# A helical minibinder against an IPExxxVDY family protein

The target is an IPExxxVDY family protein from the Chryseobacterium group, or possibly one domain of it.

Target sequence: MKTKKLFLEEEEEENLNLGLLRLAQDLPAHELFFKINLLNSFKFTRIIDLVVQGTFFQYNFARFQAYHHLDKNCLQIISNKSEVSYKIKEQKELFNSETEMAYIFEELPDVDYLIKTSDYIDDFSLILLPENSAFNIQTFSLSSTNERYQLIKYYE

Starting binder: FNEEDEYTEEERQILEDKFKELLEQGMEIAEIYKQVYLLAKLFPKNEPSVEEILEEYKEKYDSN

Co-folded model of the target and the binder:
Amino acid sequence: MKTKKLFLEEEEEENLNLGLLRLAQDLPAHELFFKINLLNSFKFTRIIDLVVQGTFFQYNFARFQAYHHLDKNCLQIISNKSEVSYKIKEQKELFNSETEMAYIFEELPDVDYLIKTSDYIDDFSLILLPENSAFNIQTFSLSSTNERYQLIKYYE
Amino acid sequence: FNEEDEYTEEERQILEDKFKELLEQGMEIAEIYKQVYLLAKLFPKNEPSVEEILEEYKEKYDSN
Repeated sequence: MKTKKLFLEEEEEENLNLGLLRLAQDLPAHELFFKINLLNSFKFTRIIDLVVQGTFFQYNFARFQAYHHLDKNCLQIISNKSEVSYKIKEQKELFNSETEMAYIFEELPDVDYLIKTSDYIDDFSLILLPENSAFNIQTFSLSSTNERYQLIKYYE
Repeated sequence: FNEEDEYTEEERQILEDKFKELLEQGMEIAEIYKQVYLLAKLFPKNEPSVEEILEEYKEKYDSN
């Protein structure tokens, strides 16, 4: 029995397959997801934000979740761009209420939403989008060595 | 400073505008309640009673 060989096999991690959603028009999230919910058999609702602690700000990324009963697949859509955030440092900032926005993927500033699923898919067209609302969803493979991997895959 | 208004003024306006829109389209009140409830579930904050908000809009815009 060679436990070291089994440990090396466990280092083979799976990439995370994401959908990249780029809007073709300026749609607020509530309007977009209301329309998505009308077109699909599943219904997205807002769930607890994905929170990233920065040095001076807390960044909140909106998350929406639906369950696709036919495929038994949980769909989660995460904003790539944070909502307005407040400084986490206290009270010497009373006169200046600063806010800052951040990206989950700073190198992809044109991406509005990230789509993850509980079971692997490589065809995000199962999510029907409002006509002329968005570009085709791009498939993106996120390496497990990427620092954002843990954040996106395991955020509860 | 105790008045718990869990929706912002903007969110309330969004809900109210949707209610009016669906009513003008001739949608049944029960279906309007469902649709506006689902819209409210897309906001980040805990909601007050949906019935209170919808009753307010019904009285405001439903002339029956």

All structures and binding outcomes here come from computation, not experiment.

The 64-residue binder sets its second helix against a target helix bearing H30, F33 and F34. Binder L42 reaches all three, along with target T45 and F64, while binder L39 lies against H30 and F34. Binder I14 and F43 also meet target H30, and binder K18 and Q35 meet target F34. Along an adjacent target loop, binder K41 touches T45 and forms a backbone-to-backbone hydrogen bond with R46, on which binder P44 rests.

Mutations are always in the binder. Each mutant is made from, and compared with, the best design so far, called the template.

1. R12K with P44Y is predicted to be harmless but brings no gain, so the template stays. Position 12 has no lasting target contact with either basic side chain. Tyrosine at 44 keeps proline's contact with target R46 and extends to I47 and I48, yet the broader coverage does not improve the mutant.

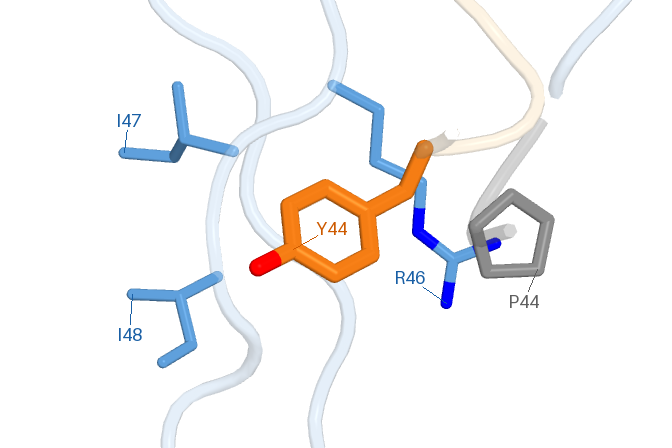
P44Y beside target R46, I47 and I48, with the old side chain in gray, the new in orange and target residues in blue. Here and below, any dashes link polar atoms that lie close in one sampled model; the text counts only contacts that most of the models share.

2. L39E with F43M is strongly disfavored by the calculation, and no reliable binding mode emerges. In the template, both residues cover target H30, and L39 also covers F34. A carboxylate probably suits these ring faces poorly, while methionine lacks phenylalanine's flat surface. Either could be responsible.

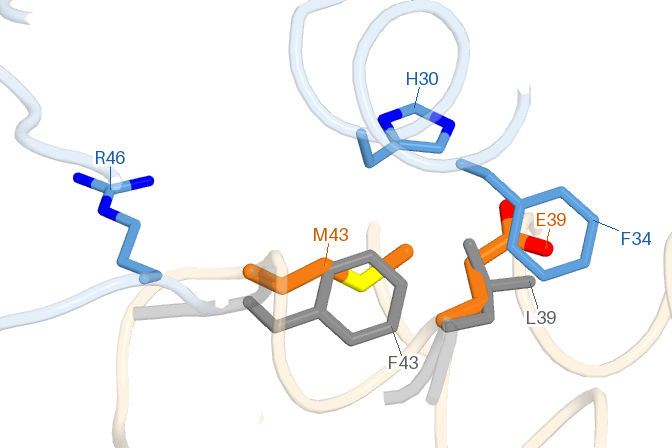
L39E and F43M near target H30, F34 and R46.

3. L39A with F43S is predicted to be very harmful. The binder can no longer be placed with confidence. Both side chains shrink, which presumably strips away nonpolar surface that fits around target H30 and F34.

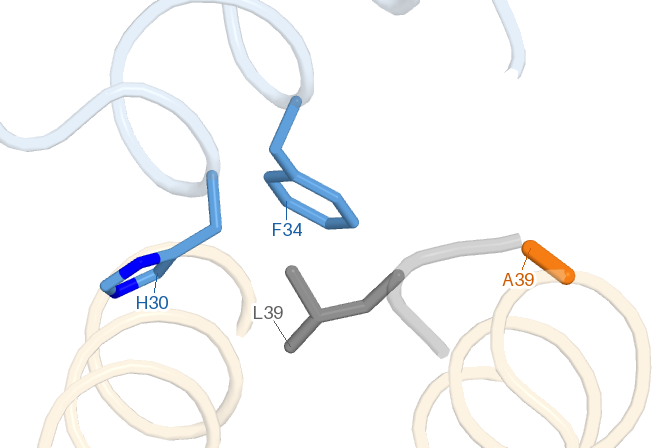
L39A near target H30 and F34, overlaid on the template's pose.

4. L42R with F43E is heavily disfavored, leaving the arrangement of the complex uncertain. Two hydrophobic residues become charged, one of them in the hollow lined by target H30, F33, F34, T45 and F64. The cost of taking charges out of water is a likely explanation.

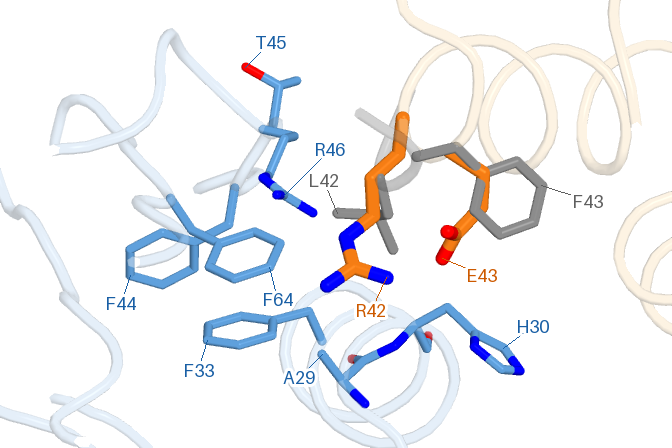
L42R and F43E near target H30, F33, T45, R46 and F64, overlaid on the template's pose.

5. For L39H with K41F, the prediction is severe harm, with no dependable docking. Histidine brings a polar ring to where leucine meets target H30 and F34. Phenylalanine could still make the backbone hydrogen bond to target R46, but may fit less well beside T45 than flexible lysine.

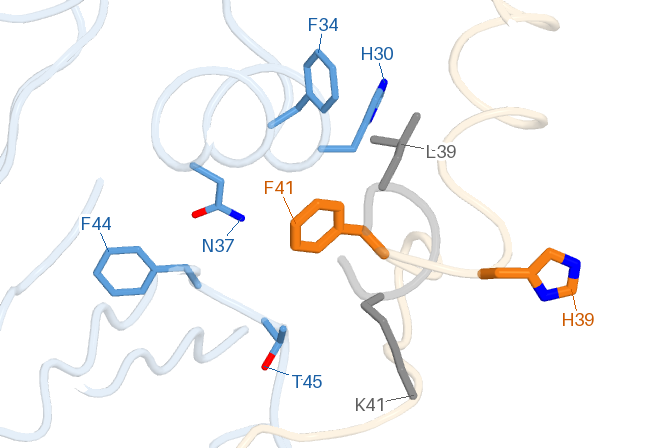
K41F and L39H near target H30, F34, N37 and T45.

6. L42F with P44S is also strongly disfavored, and its position on the target is unresolved. Position 42 remains hydrophobic, so its shape may matter: a rigid ring may not fit among target H30, F33, F34 and F64. Serine also replaces the proline next to target R46, so the effects cannot be separated.

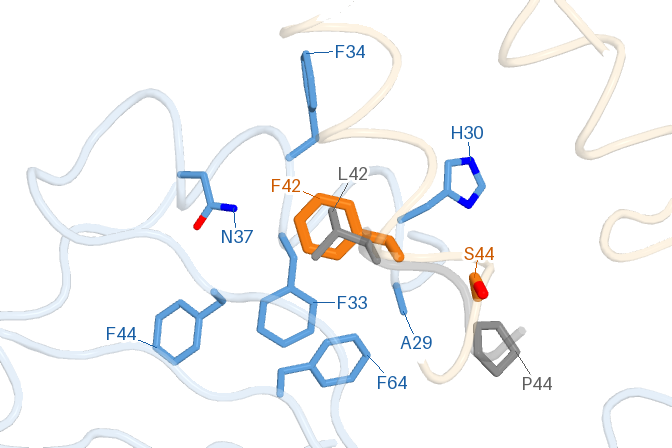
L42F and P44S, with target H30, F33, F34 and F64.

7. L39G with L42K is predicted to do great harm, and yields no trustworthy complex. Both leucines that span target H30 and F34 are gone. Glycine offers no side chain and tends to weaken helices, while lysine would bring a charge into largely nonpolar surroundings.

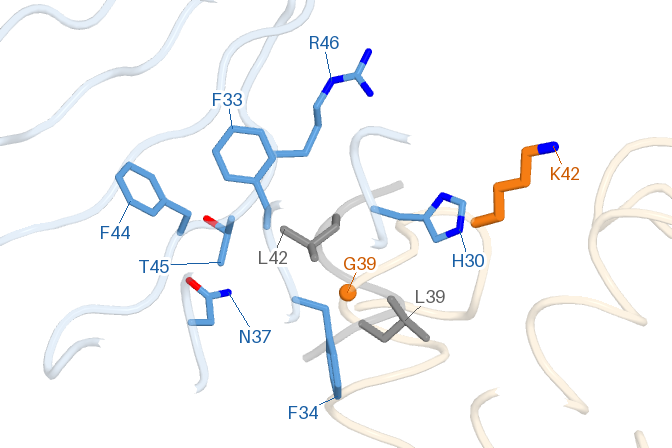
L42K and L39G near target H30, F33, F34 and T45, overlaid on the template's pose.

8. F1Q with P44Y is favored by the calculation and becomes the template. F1 has no persistent target contact, whereas Q1 lies against target D49 and hydrogen-bonds to its backbone. Y44 again spans target R46, I47 and I48. Since those contacts bring no gain in mutant 1, the glutamine is a plausible contributor, though it is not tested alone.

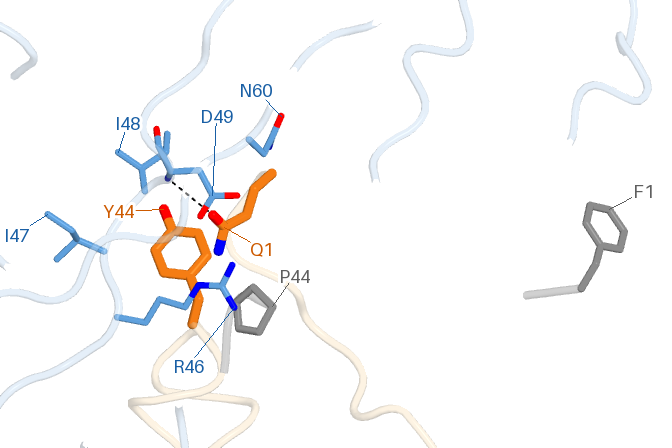
P44Y and F1Q along target R46, I47, I48 and D49.

9. N2D with E28S is predicted to be harmful and is dropped. Neither position engages the target steadily, before or after. Binder Q1, however, loses its packing against target D49. A new negative charge at position 2 might push the terminus away from that aspartate.

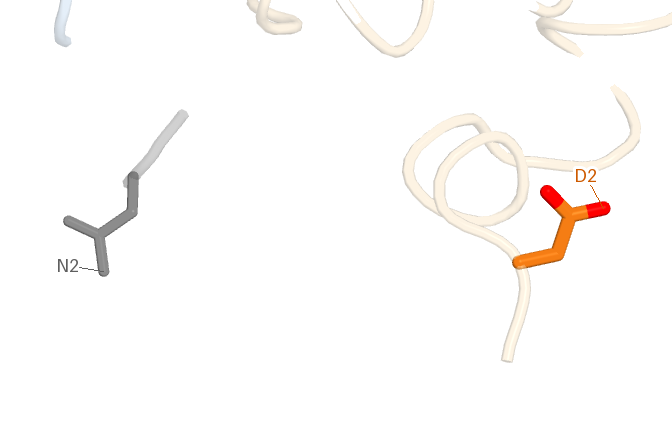
N2D, with the old binder overlaid on the new pose and no target residue close enough to draw.

10. E4N with Q35L is predicted to be helpful, and both mutations enter the template. Position 4 stays clear of the target. Position 35 keeps its contact with target F34, but now presents a hydrocarbon side chain in place of an amide. A better match to the aromatic ring is a reasonable inference, although E4N may contribute indirectly.

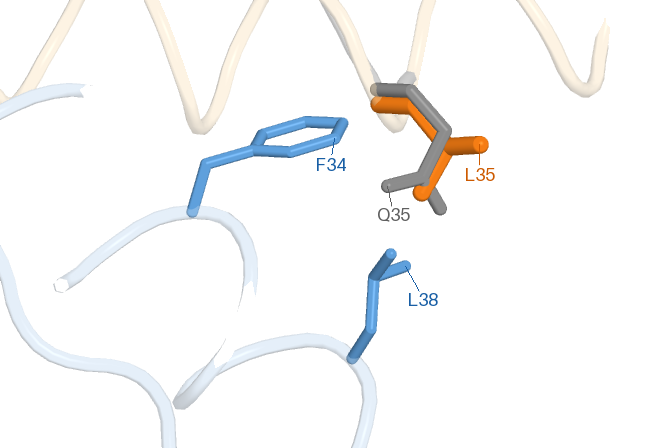
Q35L beside target F34 and L38.

11. L35F with K41Q is strongly disfavored and is not kept. F35 retains target F34 and adds target L38, while Q41 preserves both the contact with target T45 and the backbone hydrogen bond to R46. These contacts do not explain the loss; a strained fit of the ring or removal of lysine's charge might.

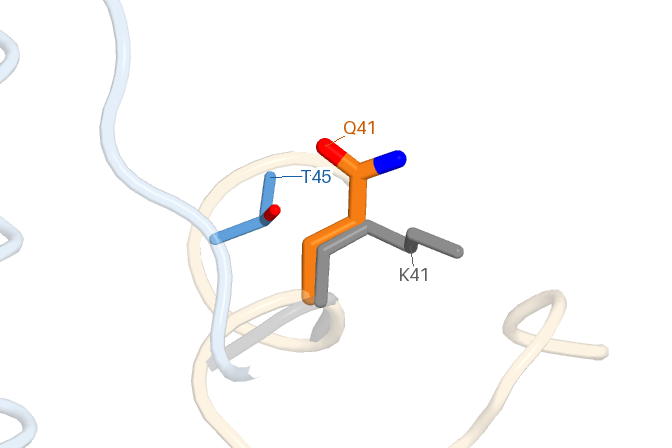
K41Q beside target T45.

12. Q1N with L23V is predicted to be very harmful, and no convincing pose remains. Asparagine is one carbon shorter than glutamine and may fail to reach target D49. L23 has no steady target contact, but valine is a poorer helix former and could unsettle the binder's first helix.

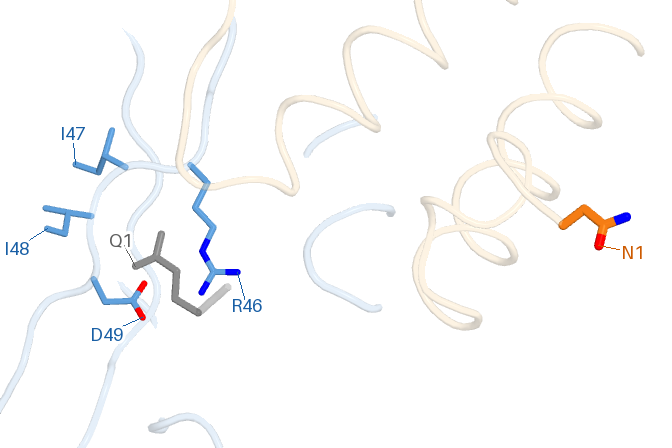
Q1N near target R46, I47, I48 and D49, overlaid on the template's pose.

13. The calculation sharply disfavors L42I with F43N and cannot settle on a binding mode. Isoleucine matches leucine in size but branches nearer the backbone, which may spoil the fit toward target F33 and F64. Asparagine simultaneously removes the ring that covers target H30, so isoleucine alone cannot be blamed.

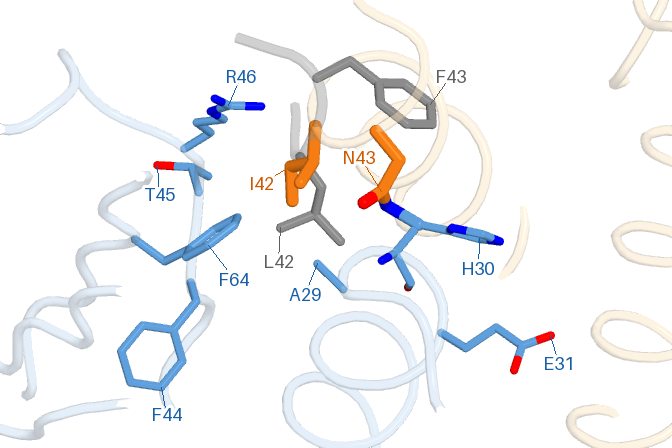
L42I and F43N near target H30, T45, R46 and F64.

14. L38M with Y44G is favored and gives a new template. The leucine at binder position 38 touches only target K43, while methionine also reaches target F34, N37 and L38. Its long, flexible chain seems well suited to this edge of the site. The gain comes even though G44 only grazes target R46 and binder Q1 loses both interactions with target D49.

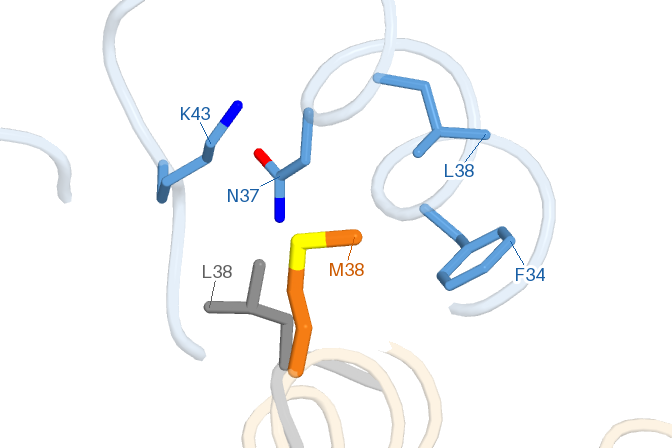
L38M among target F34, N37, L38 and K43.

15. G44Y with S63G is predicted to be harmful, so the template is unchanged. Tyrosine regains contact with target R46, and binder Q1 recovers its hydrogen bond to the target D49 backbone. Position 63 has no stable target contact in either form. The interface does not account for the decline, though glycine may loosen the end of the binder's third helix.

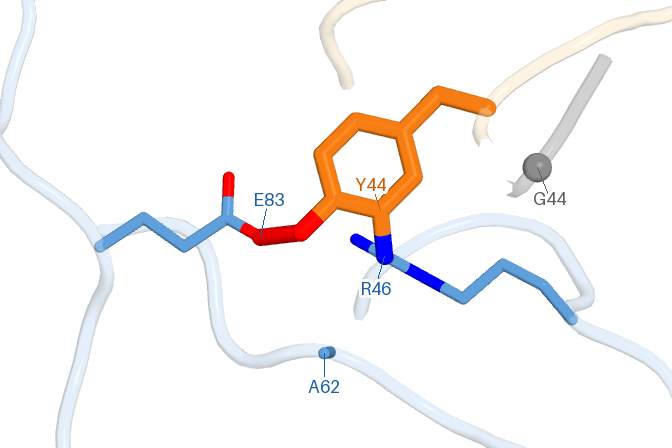
G44Y with target R46, A62 and E83.

16. F19W with E51N is heavily disfavored and cannot be docked reliably. Neither original residue has a regular target contact, so the cause is probably indirect. A bulkier ring in the first helix, or a weaker helix former in the third, could disturb the fold that presents the binding surface.

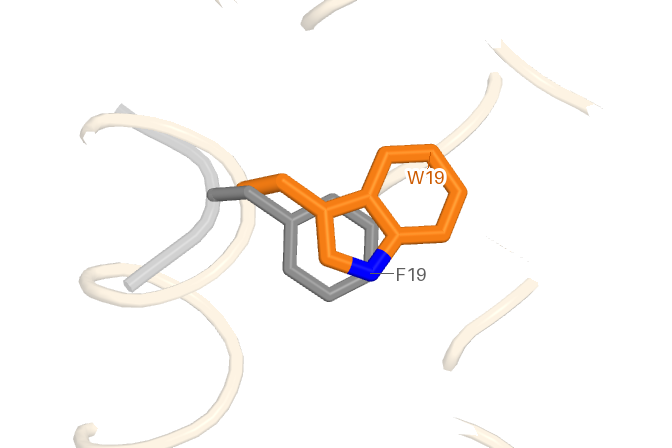
F19W overlaid on the template's pose, with no target residue close enough to draw.

17. For K18W with M38H, the predicted harm is large. W18 extends from target F34 to H30 and E31, but H38 keeps only target K43, giving up F34, N37 and L38. Binder L42 also loses target H30 and T45. The new surface at position 18 appears to be a poor trade for disrupted packing along the second helix.

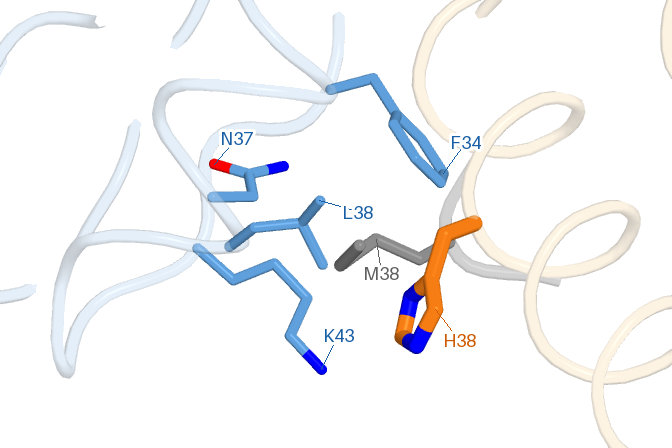
M38H near target F34, N37, L38 and K43.

18. K34R with G44Y is disfavored and is set aside. Binder position 34 has no sustained target contact as lysine or arginine, while tyrosine again covers target R46, I47 and I48. No lost contact explains the result.

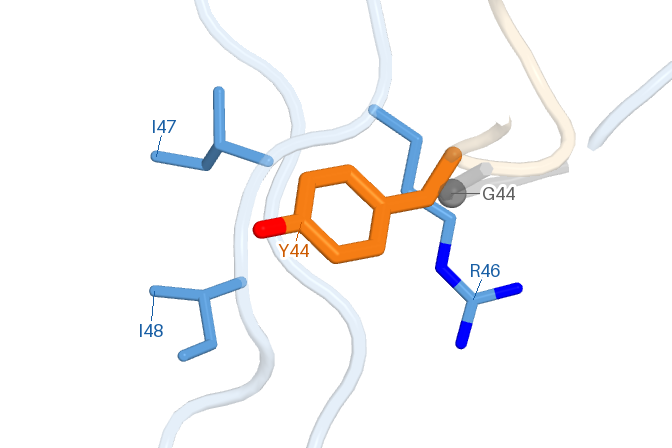
G44Y against target R46, I47 and I48.

19. G44Y with N46S is predicted to be harmless, with no advantage that would displace the template. Y44 makes the same three contacts, and binder position 46 remains off the interface. Restoring tyrosine gives no gain in mutants 15, 18 or 19, suggesting that its contacts are dispensable. The near tie here also points to methionine as the likelier source of improvement in mutant 14.

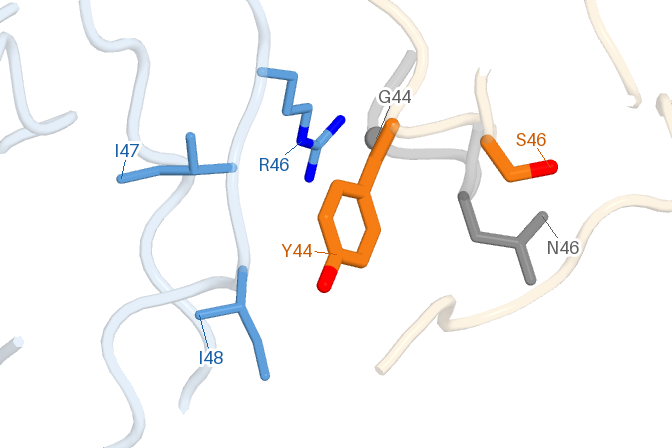
G44Y and N46S, with target R46, I47 and I48.

The best design is mutant 14, which differs from the start by F1Q, E4N, Q35L, L38M and P44G. It is predicted to bind far better than the starting design, and its interface is modelled with confidence.

Final binder: QNENDEYTEEERQILEDKFKELLEQGMEIAEIYKLVYMLAKLFGKNEPSVEEILEEYKEKYDSN

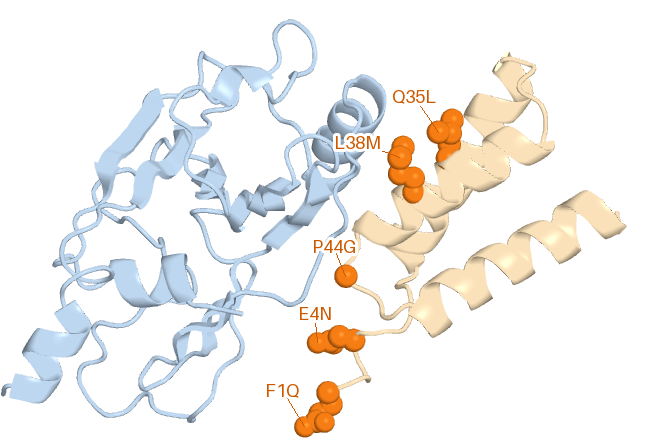
The final complex, with the target in pale blue, the binder in pale orange and side chains that differ from the start as orange spheres.

For this target, the predictions favor close, nonpolar packing around H30, F33 and F34. Binder L42 is central, reaching as far as target F64, with L39 and F43 beside it. Every mutant that alters one of these three fares far worse, although each carries two mutations. Around them, the calculations favor leucine at binder position 35 against target F34, and flexible methionine at 38 across target F34, N37, L38 and K43. Binder I14 and K18 remain on target H30 and F34, and binder K41 keeps its backbone hydrogen bond to target R46.

The predictions argue against charged, polar or very small side chains in the central patch, and give no support to new rings at binder positions 18, 35, 38, 41 or 42. Glycine suffices at binder position 44, and the best design manages without contacts to target I47, I48 or D49. Changes away from the interface also call for care, since they may disturb the supporting helices. Overall, the calculations favor a well-fitted hydrophobic center over simply touching more of the target.